# Designing a minibinder for a DUF6378 domain-containing protein

The target, a DUF6378 domain-containing protein from unclassified Caudoviricetes: MKLIDLLVQELPKRGGWPENTGYCYRQQDGVTLFHFGSAPMAISGNEEIVFRGQYEAAIKAERSEKPVTQHPAHSFLEKGVQHMKDRAAQRDSEDGERSMKACVDAFNAMFGHKLTETQGWQFMVLLKMARSRNKFNPDDYEDGAAYTGLAGEAHSNEQN

The starting 63-residue binder: MKKAIVYAYILLKDGELLALFEYNGEIEVIPPSEISLFENTELDDDPEEVKKAVEEFKKKYLQ

The two are predicted to dock like this:
């Protein structure tokens, strides 16, 4: 994979091009270094050297080629489902414990309240909605969708 | 007052992006977003100092 293509793929996930750096190069061991200041002009056409301006132009061109919605509504639901599946696969022995239930039970015992597991998940939805007010982060909506589903499941089990 | 000196940013083969810095005389790496946890940060673009820091990182991390 060309260095420019790797950067366009990975840097947006990492907050973009690092601040105060003018260029990067990929070393023989596959590690890419981003340097402060102006790049040396020694190597034209080297695909293992990328300037900040080349990255920014490539990002702009890619966004111009995708005039349609980057985050269609169904993607948040699909990602929410994937997040629940990934978490279940990692914690097979913990799936039956339902950490939210334990948390709510402890809270009620300590503070004399009667929260339900449903309400615990609903608090997490509200937390994600509150965090989304600052700037767009797709995880806030993906997690909110997942927590809404978990609240529905808990409520159905509670029957009241 | 302790000062962090940032030498470079490093993108690993797996796509992880790290800041290479020096704190309390030790070469360390952290996610770039965590640099703001230091009240005093300074950039060092001296080629010799950056080269030394990168070499030390590789010995510690990529051996």
């Amino acid at each position: 994979m060309k260095l420019i293509d790797l950067l366009v793929q990975e840097l947006p996930k990492r907050g973009g091009w690092p601040e105060n750096t003018g260029y990067c190069y990929r070393q023989q061991d596959g590690v890419t270094l981003f340097h402060f200041g102006s790049a040396p002009m020694a190597i034209s056409g080297n695909e293992e050297i990328v300037f900040r301006g080349q990255y920014e132009a490539a990002i702009k061109a890619e966004r111009s080629e995708k005039p349609v919605t980057q985050h269609p509504a169904h993607s948040f639901l699909e990602k929410g489902v994937q997040h629940m599946k990934d978490r279940a696969a990692q914690r097979d022995s913990e799936d039956g414990e339902r950490s939210m239930k334990a948390c709510v039970d402890a809270f009620n015992a300590m503070f004399g309240h009667k929260l339900t597991e449903t309400q615990g998940w609903q608090f997490m939805v509200l937390l994600k909605m509150a965090r989304s007010r600052n700037k767009f982060n797709p995880d806030d909506y993906e997690d909110g969708a997942a927590y809404t589903g978990l609240a529905g499941e808990a409520h159905s089990n509670e029957q009241n | 007052m302790k000062k962090a000196i940032v030498y470079a940013y490093i993108l690993l083969k797996d796509g992880e992006l790290l800041a290479l810095f020096e704190y309390n005389g030790e070469i360390e790496v952290i996610p770039p977003s965590e640099i703001s946890l230091f009240e005093n940060t300074e950039l060092d673009d001296d080629p010799e100092e950056v080269k030394k820091a990168v070499e030390e990182f590789k010995k510690k991390y990529l051996q």

The site centers on a target strand running from G30 to F36, flanked by a helix (L6 to R14) and a loop (P18 to T21). The binder's strand 1 pairs with that strand through backbone hydrogen bonds, from Y9 to target F34 and from L11 to target T32. Every structure and outcome here is computed, not measured.

Mutations always refer to the binder. Each variant is built on and compared with the current lead, initially the starting design.

## Helix 2 and the ends of the site

Binder L43 rests on target N20 and F36, D44 grazes F36, and K58 makes a hydrogen bond to target Q27 and a salt bridge to D29. Could L43F/D44N/K58Y boost predicted binding?

Result: No, it likely reduces binding. F43 keeps leucine's partners, while Y58 packs against and hydrogen-bonds to target D29. Losing the salt bridge may cost something, but no mutation is tested alone.

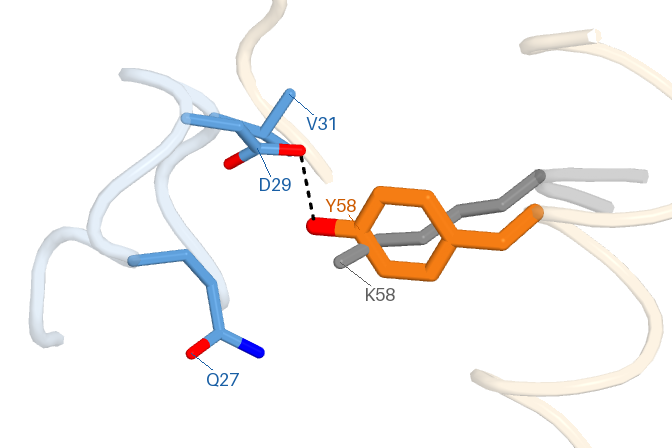
K58Y beside target Q27, D29 and V31, with the old side chain gray, the new one orange and target residues blue. Dashes in these pictures mark polar contacts in a single prediction; the text goes by what most predictions agree on, which may be fewer bonds.

Binder G15 hydrogen-bonds through its backbone to target R14, L17 lies against target R14, P18 and F34, and K58 holds Q27 and D29. Is G15D/L17G/K58I predicted to be better, worse or the same?

Result: Much worse, with no reliable binding mode. Glycine at 17 removes a hydrophobic side chain, and isoleucine cannot make lysine's polar contacts.

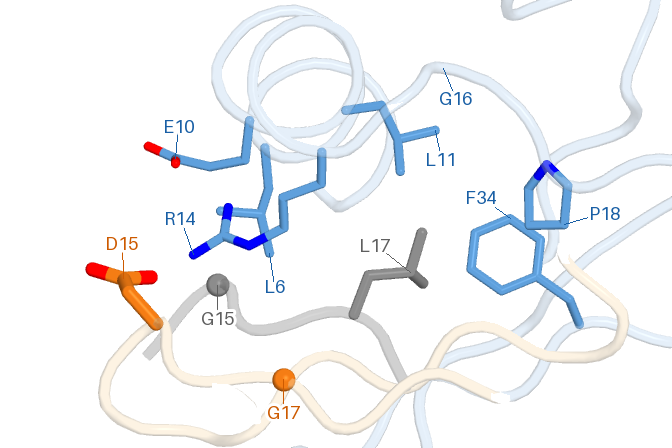
L17G and G15D near target R14, P18 and F34.

Binder L11 touches target L6, K58 holds Q27 and D29, and L62 brushes target V31. Is the predicted effect of L11M/K58Y/L62P enhancing, neutral or detrimental?

Result: Enhancing, and this becomes the current lead. M11 reaches target L6, L7 and T32 while keeping the backbone pairing. Y58 engages target D29, P62 makes no lasting contact, and binder Q63 settles on V31. Methionine's longer, flexible chain plausibly fills the space beside the target helix better.

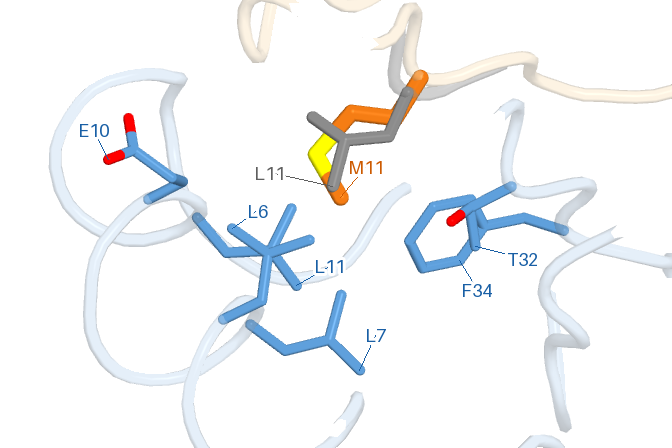
L11M among target L6, L7 and T32.

## Strand 1 and its neighbors

Binder A8 skims target F34 and F36, D14 skims R14, and L43 sits on N20 and F36. Is A8G/D14Y/L43W predicted to bind more strongly?

Result: No, it appears to bind far more weakly. W43 touches only target F36, and binder K13 leaves G30. Tryptophan may be too bulky, and glycine may loosen the pairing strand.

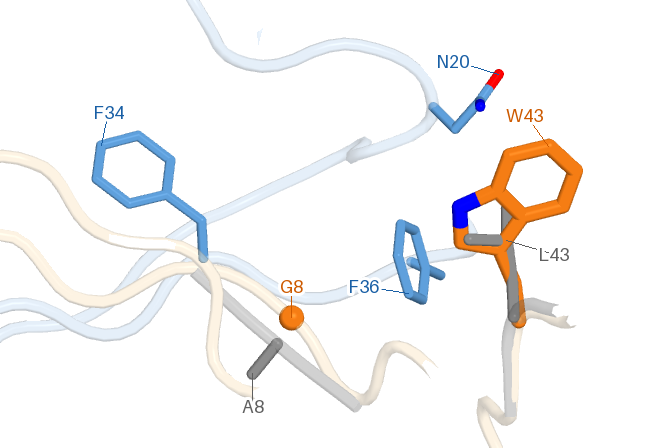
L43W and A8G near target N20, F34 and F36.

Binder M11 contacts target L6, L7 and T32, Y58 engages D29, and E34 has no stable partner. Could M11L/E34Q/Y58K improve predicted affinity?

Result: No, it likely reduces binding. K58 regains its hydrogen bond and salt bridge, but leucine packs only against target L6. This suggests that M11, Y58 or both contribute to the lead's advantage.

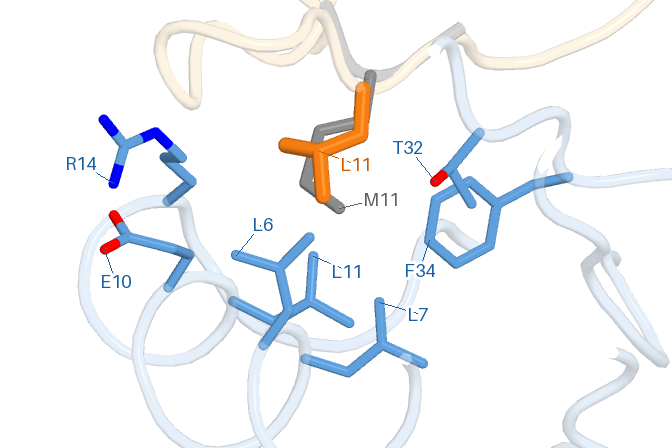
M11L beside target L6, L7 and T32.

Binder Y9 nestles among target P18, T21, F34 and F36, G15 bonds to R14, and V50 grazes H35. Does Y9F/G15Q/V50Y come out better, worse or the same in the prediction?

Result: Much worse. F9 and Q15 keep the old contacts, and Y50 adds target Y25, H35 and M41, although binder K13 loses G30. The contacts do not explain so large a drop.

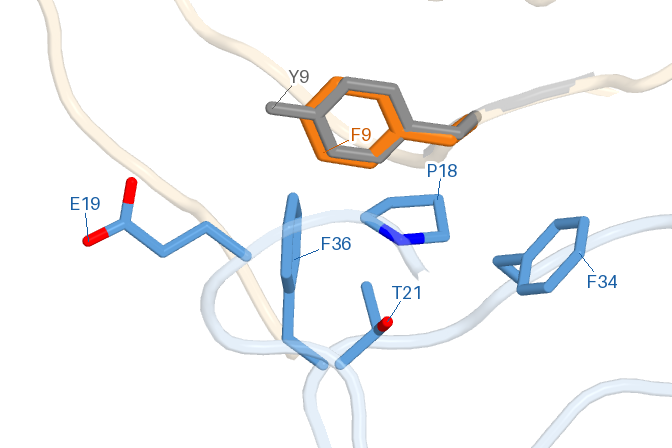
Y9F among target P18, T21, F34 and F36.

Binder A8 skims target F34 and F36, Y9 fills the patch around them, G15 bonds to R14, and Y58 to D29. How does A8K/Y9I/G15Y/Y58H affect modelled affinity?

Result: It is strongly detrimental, and no dependable complex emerges. Isoleucine probably cannot cover the patch as a flat ring does, though the other mutations may share the cost.

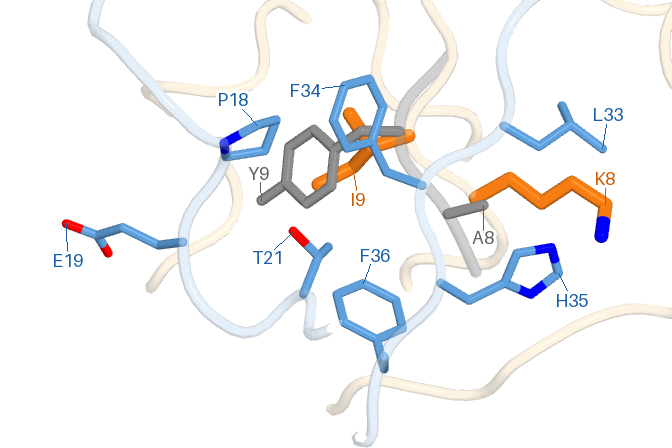
Y9I and A8K near target P18, F34, H35 and F36.

Binder M11 touches target L6, L7 and T32, K13 lies on D29 and G30, and L43 on N20 and F36. Is M11I/K13R/L43F expected to bind more tightly?

Result: No, it appears much weaker. I11 keeps the backbone bond but packs on target F34 instead, R13 bonds to the D29 backbone, and F43 touches only F36. Binder Y58 and Q63 also lose packing. Isoleucine, branched near the backbone, seems unable to reach the target helix.

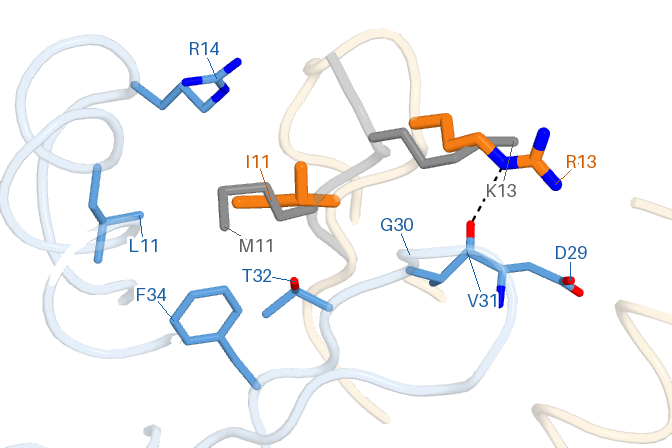
M11I and K13R near target D29, T32 and F34.

Binder Y9 and L17 share target P18 and F34, while K13 and Y58 meet target D29. Could Y9R/K13A/L17P/Y58I strengthen predicted binding?

Result: No, it likely reduces binding sharply, leaving the binder's placement uncertain. Arginine brings charge to a largely nonpolar patch, and proline may disrupt strand 2.

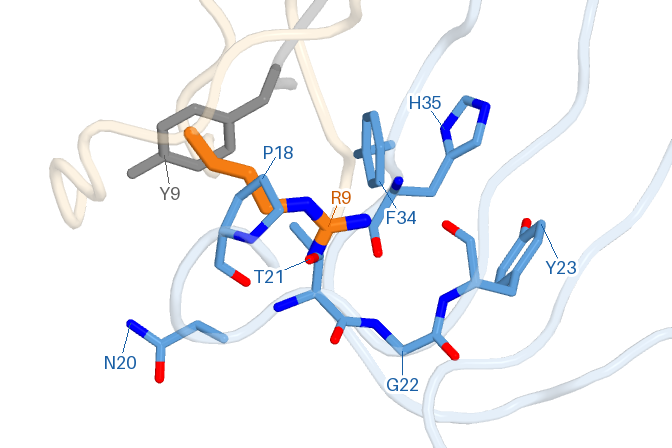
Y9R, laid onto the lead's pose, near target P18, T21 and F34.

## Along the target strand, from V31 to F36

Binder V6 rests on target F36, M11 on L6, L7 and T32, and Q63 on V31. Is V6W/M11Y/Q63Y better, worse or the same for predicted binding?

Result: Much worse, with no convincing docked arrangement. These large rings may crowd the paired strands.

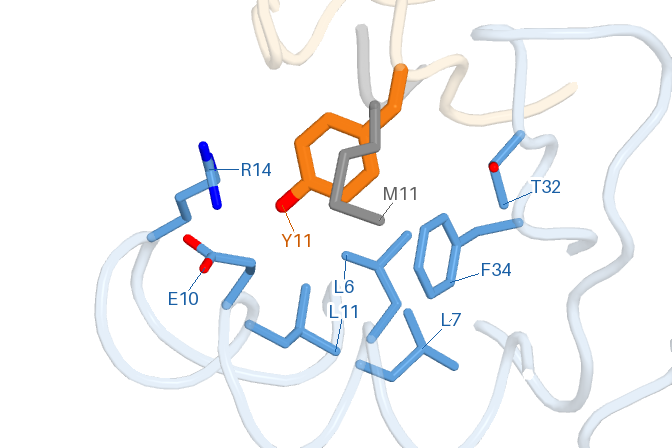
M11Y near target L6, L7 and L11.

Binder V6 packs against target F36, D44 grazes it, and Y58 hydrogen-bonds to D29. Is V6R/D44T/Y58F predicted to be enhancing, neutral or detrimental?

Result: Strongly detrimental. R6 lets go of target F36, and T44 still only grazes it. F58, lacking the hydroxyl, moves from target D29 to V31, while binder M11 trades target T32 packing for L11. The lost hydrogen bond and F36 packing may both matter.

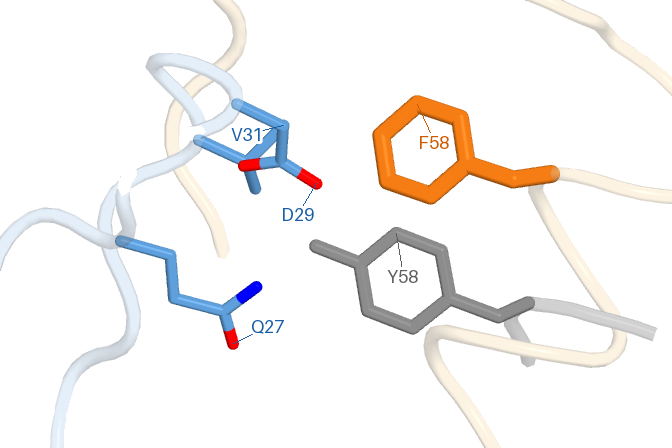
Y58F beside target Q27, D29 and V31.

Binder A8 and D44 lightly touch target F36, A8 also skims F34, L43 sits on N20 and F36, and L37 has no regular partner. Is A8K/L37I/L43F/D44N predicted to bind more strongly?

Result: Yes, it appears to bind more strongly and becomes the current lead. K8 lies along target L33 and hydrogen-bonds to H35, and F43 adds E19. Binder L17 gains target L11, while V54 leaves L33. Lysine's greasy stem and polar tip seem suited to this spot. Since A8K and L43F/D44N also appear in weaker variants, the accompanying mutations evidently matter.

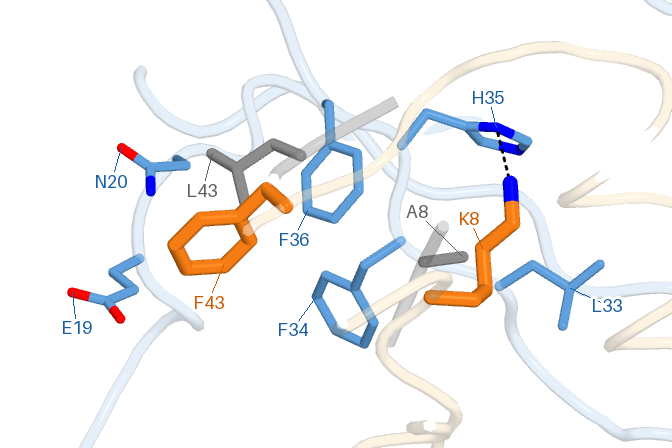
L43F and A8K near target E19, N20, L33, H35 and F36.

Binder V6 and N44 now just brush target F36, K8 holds L33 and H35, and M11 meets target L6, L7 and L11. Could V6F/K8V/M11L/N44L boost modelled binding?

Result: No, it likely reduces binding. F6 packs on target F36, but V8 touches H35 without a hydrogen bond, and leucine at 11 loses the helix contacts. Binder K13 and L17 also shed partners. Shorter side chains at 8 and 11 probably fall short.

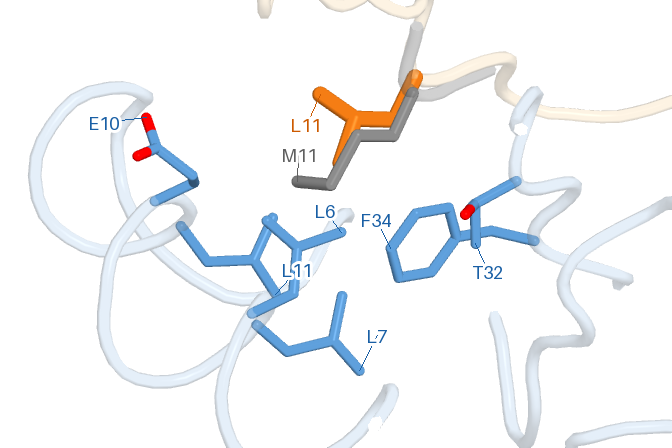
M11L near target L6, L7 and L11.

## The target helix and the binder's periphery

Binder M11 packs against the target helix, E16 grazes target R14, and V6 and N44 graze F36. Is V6I/M11A/E16R/N44L expected to be better, worse or the same?

Result: Much worse, and the model finds no trustworthy fit. Alanine likely leaves a gap, while R16 would put like charge beside target R14.

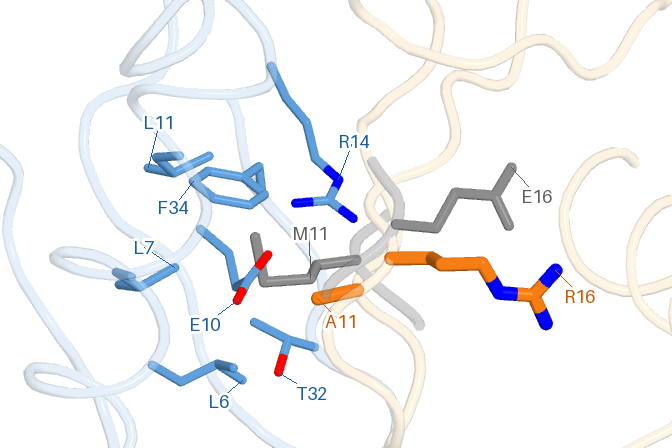
M11A and E16R near target L6, L7, L11 and R14.

Binder Y9 covers the patch around target F34, M11 meets the helix, Y58 now bonds to Q27 and D29, and E49 has no stable partner. What is the predicted effect of Y9R/M11L/E49I/Y58I?

Result: Strongly detrimental, again without a reliable complex. Losing the ring at 9, the reach at 11 and the hydroxyl at 58 may weaken several anchors at once.

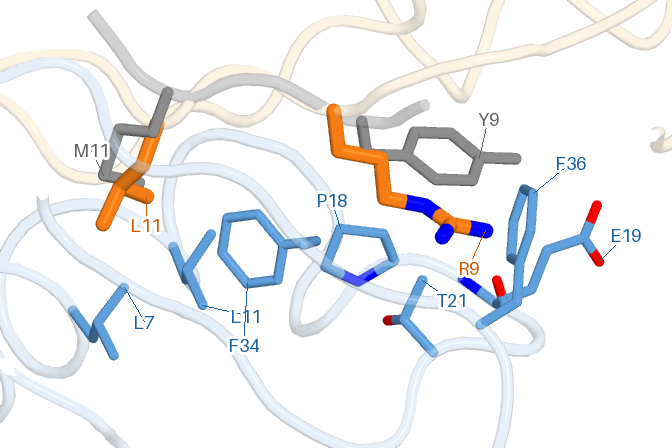
M11L and Y9R, laid onto the lead's pose, near target L7, L11, P18 and F34.

Binder M1, T41 and K59 make no lasting contact with the target. Is M1G/T41V/K59R predicted to bind more strongly?

Result: Yes, it appears to bind more strongly and becomes the current lead. The new residues also stay off the target, so contacts do not explain the gain. Valine may favor strand 4's conformation.

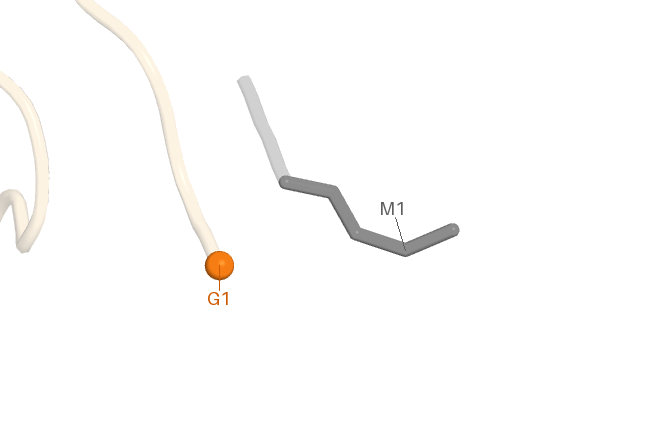
M1G, with no target residue close enough to draw.

Binder E16 now forms a salt bridge with target R14, L17 touches target L11, R14, P18 and F34, and Q63 rests on V31. Could E16W/L17V/Q63Y raise predicted affinity?

Result: No, it likely reduces binding greatly, and the binding mode becomes uncertain. Tryptophan cannot form the salt bridge, and valine may be too short to span leucine's partners.

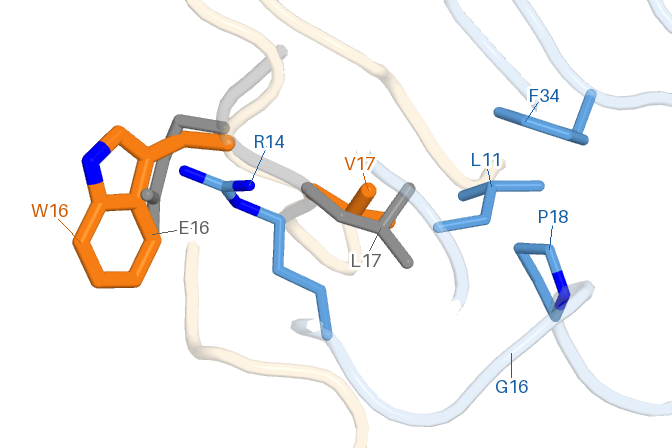
L17V and E16W near target L11, R14, P18 and F34.

## What this target wants

The best design is the lead carrying M1G/T41V/K59R, with a confidently modelled interface and far better predicted binding than the start: GKKAIVYKYIMLKDGELLALFEYNGEIEVIPPSEISIFENVEFNDDPEEVKKAVEEFYRKYPQ

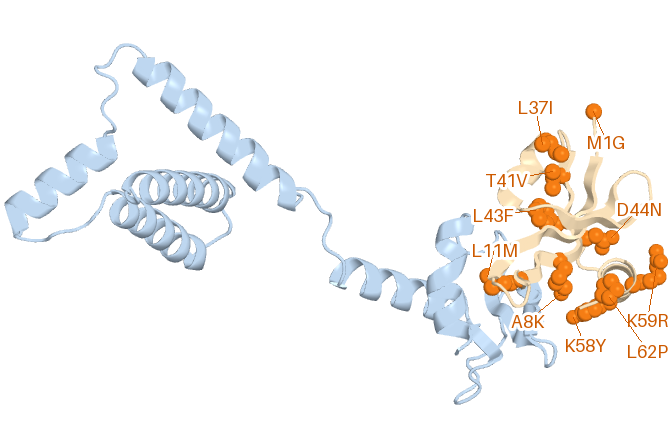
The whole final complex, with the target pale blue, the binder pale orange and side chains that differ from the start as orange spheres.

The predictions favor a binder strand paired with target T32 and F34. Along it, they favor lysine at 8 for target L33 and H35, tyrosine at 9 for the P18/T21/F34/F36 patch, isoleucine at 10 against L33, and methionine at 11 reaching target L6, L7 and L11.

Around that strand, they favor binder G15, an acidic E16 and a hydrophobic L17 near target R14. Binder F43 and D45 cover target F36, K13 and Q63 rest along D29 to V31, and Y58 supplies hydrogen bonds to Q27 and D29.

They disfavor replacing binder Y9, shortening or branching the side chain at 11, shrinking L17, removing the negative charge at 16, or putting a purely nonpolar residue at 58. Because mutations always come in groups, these preferences are inferences about combinations.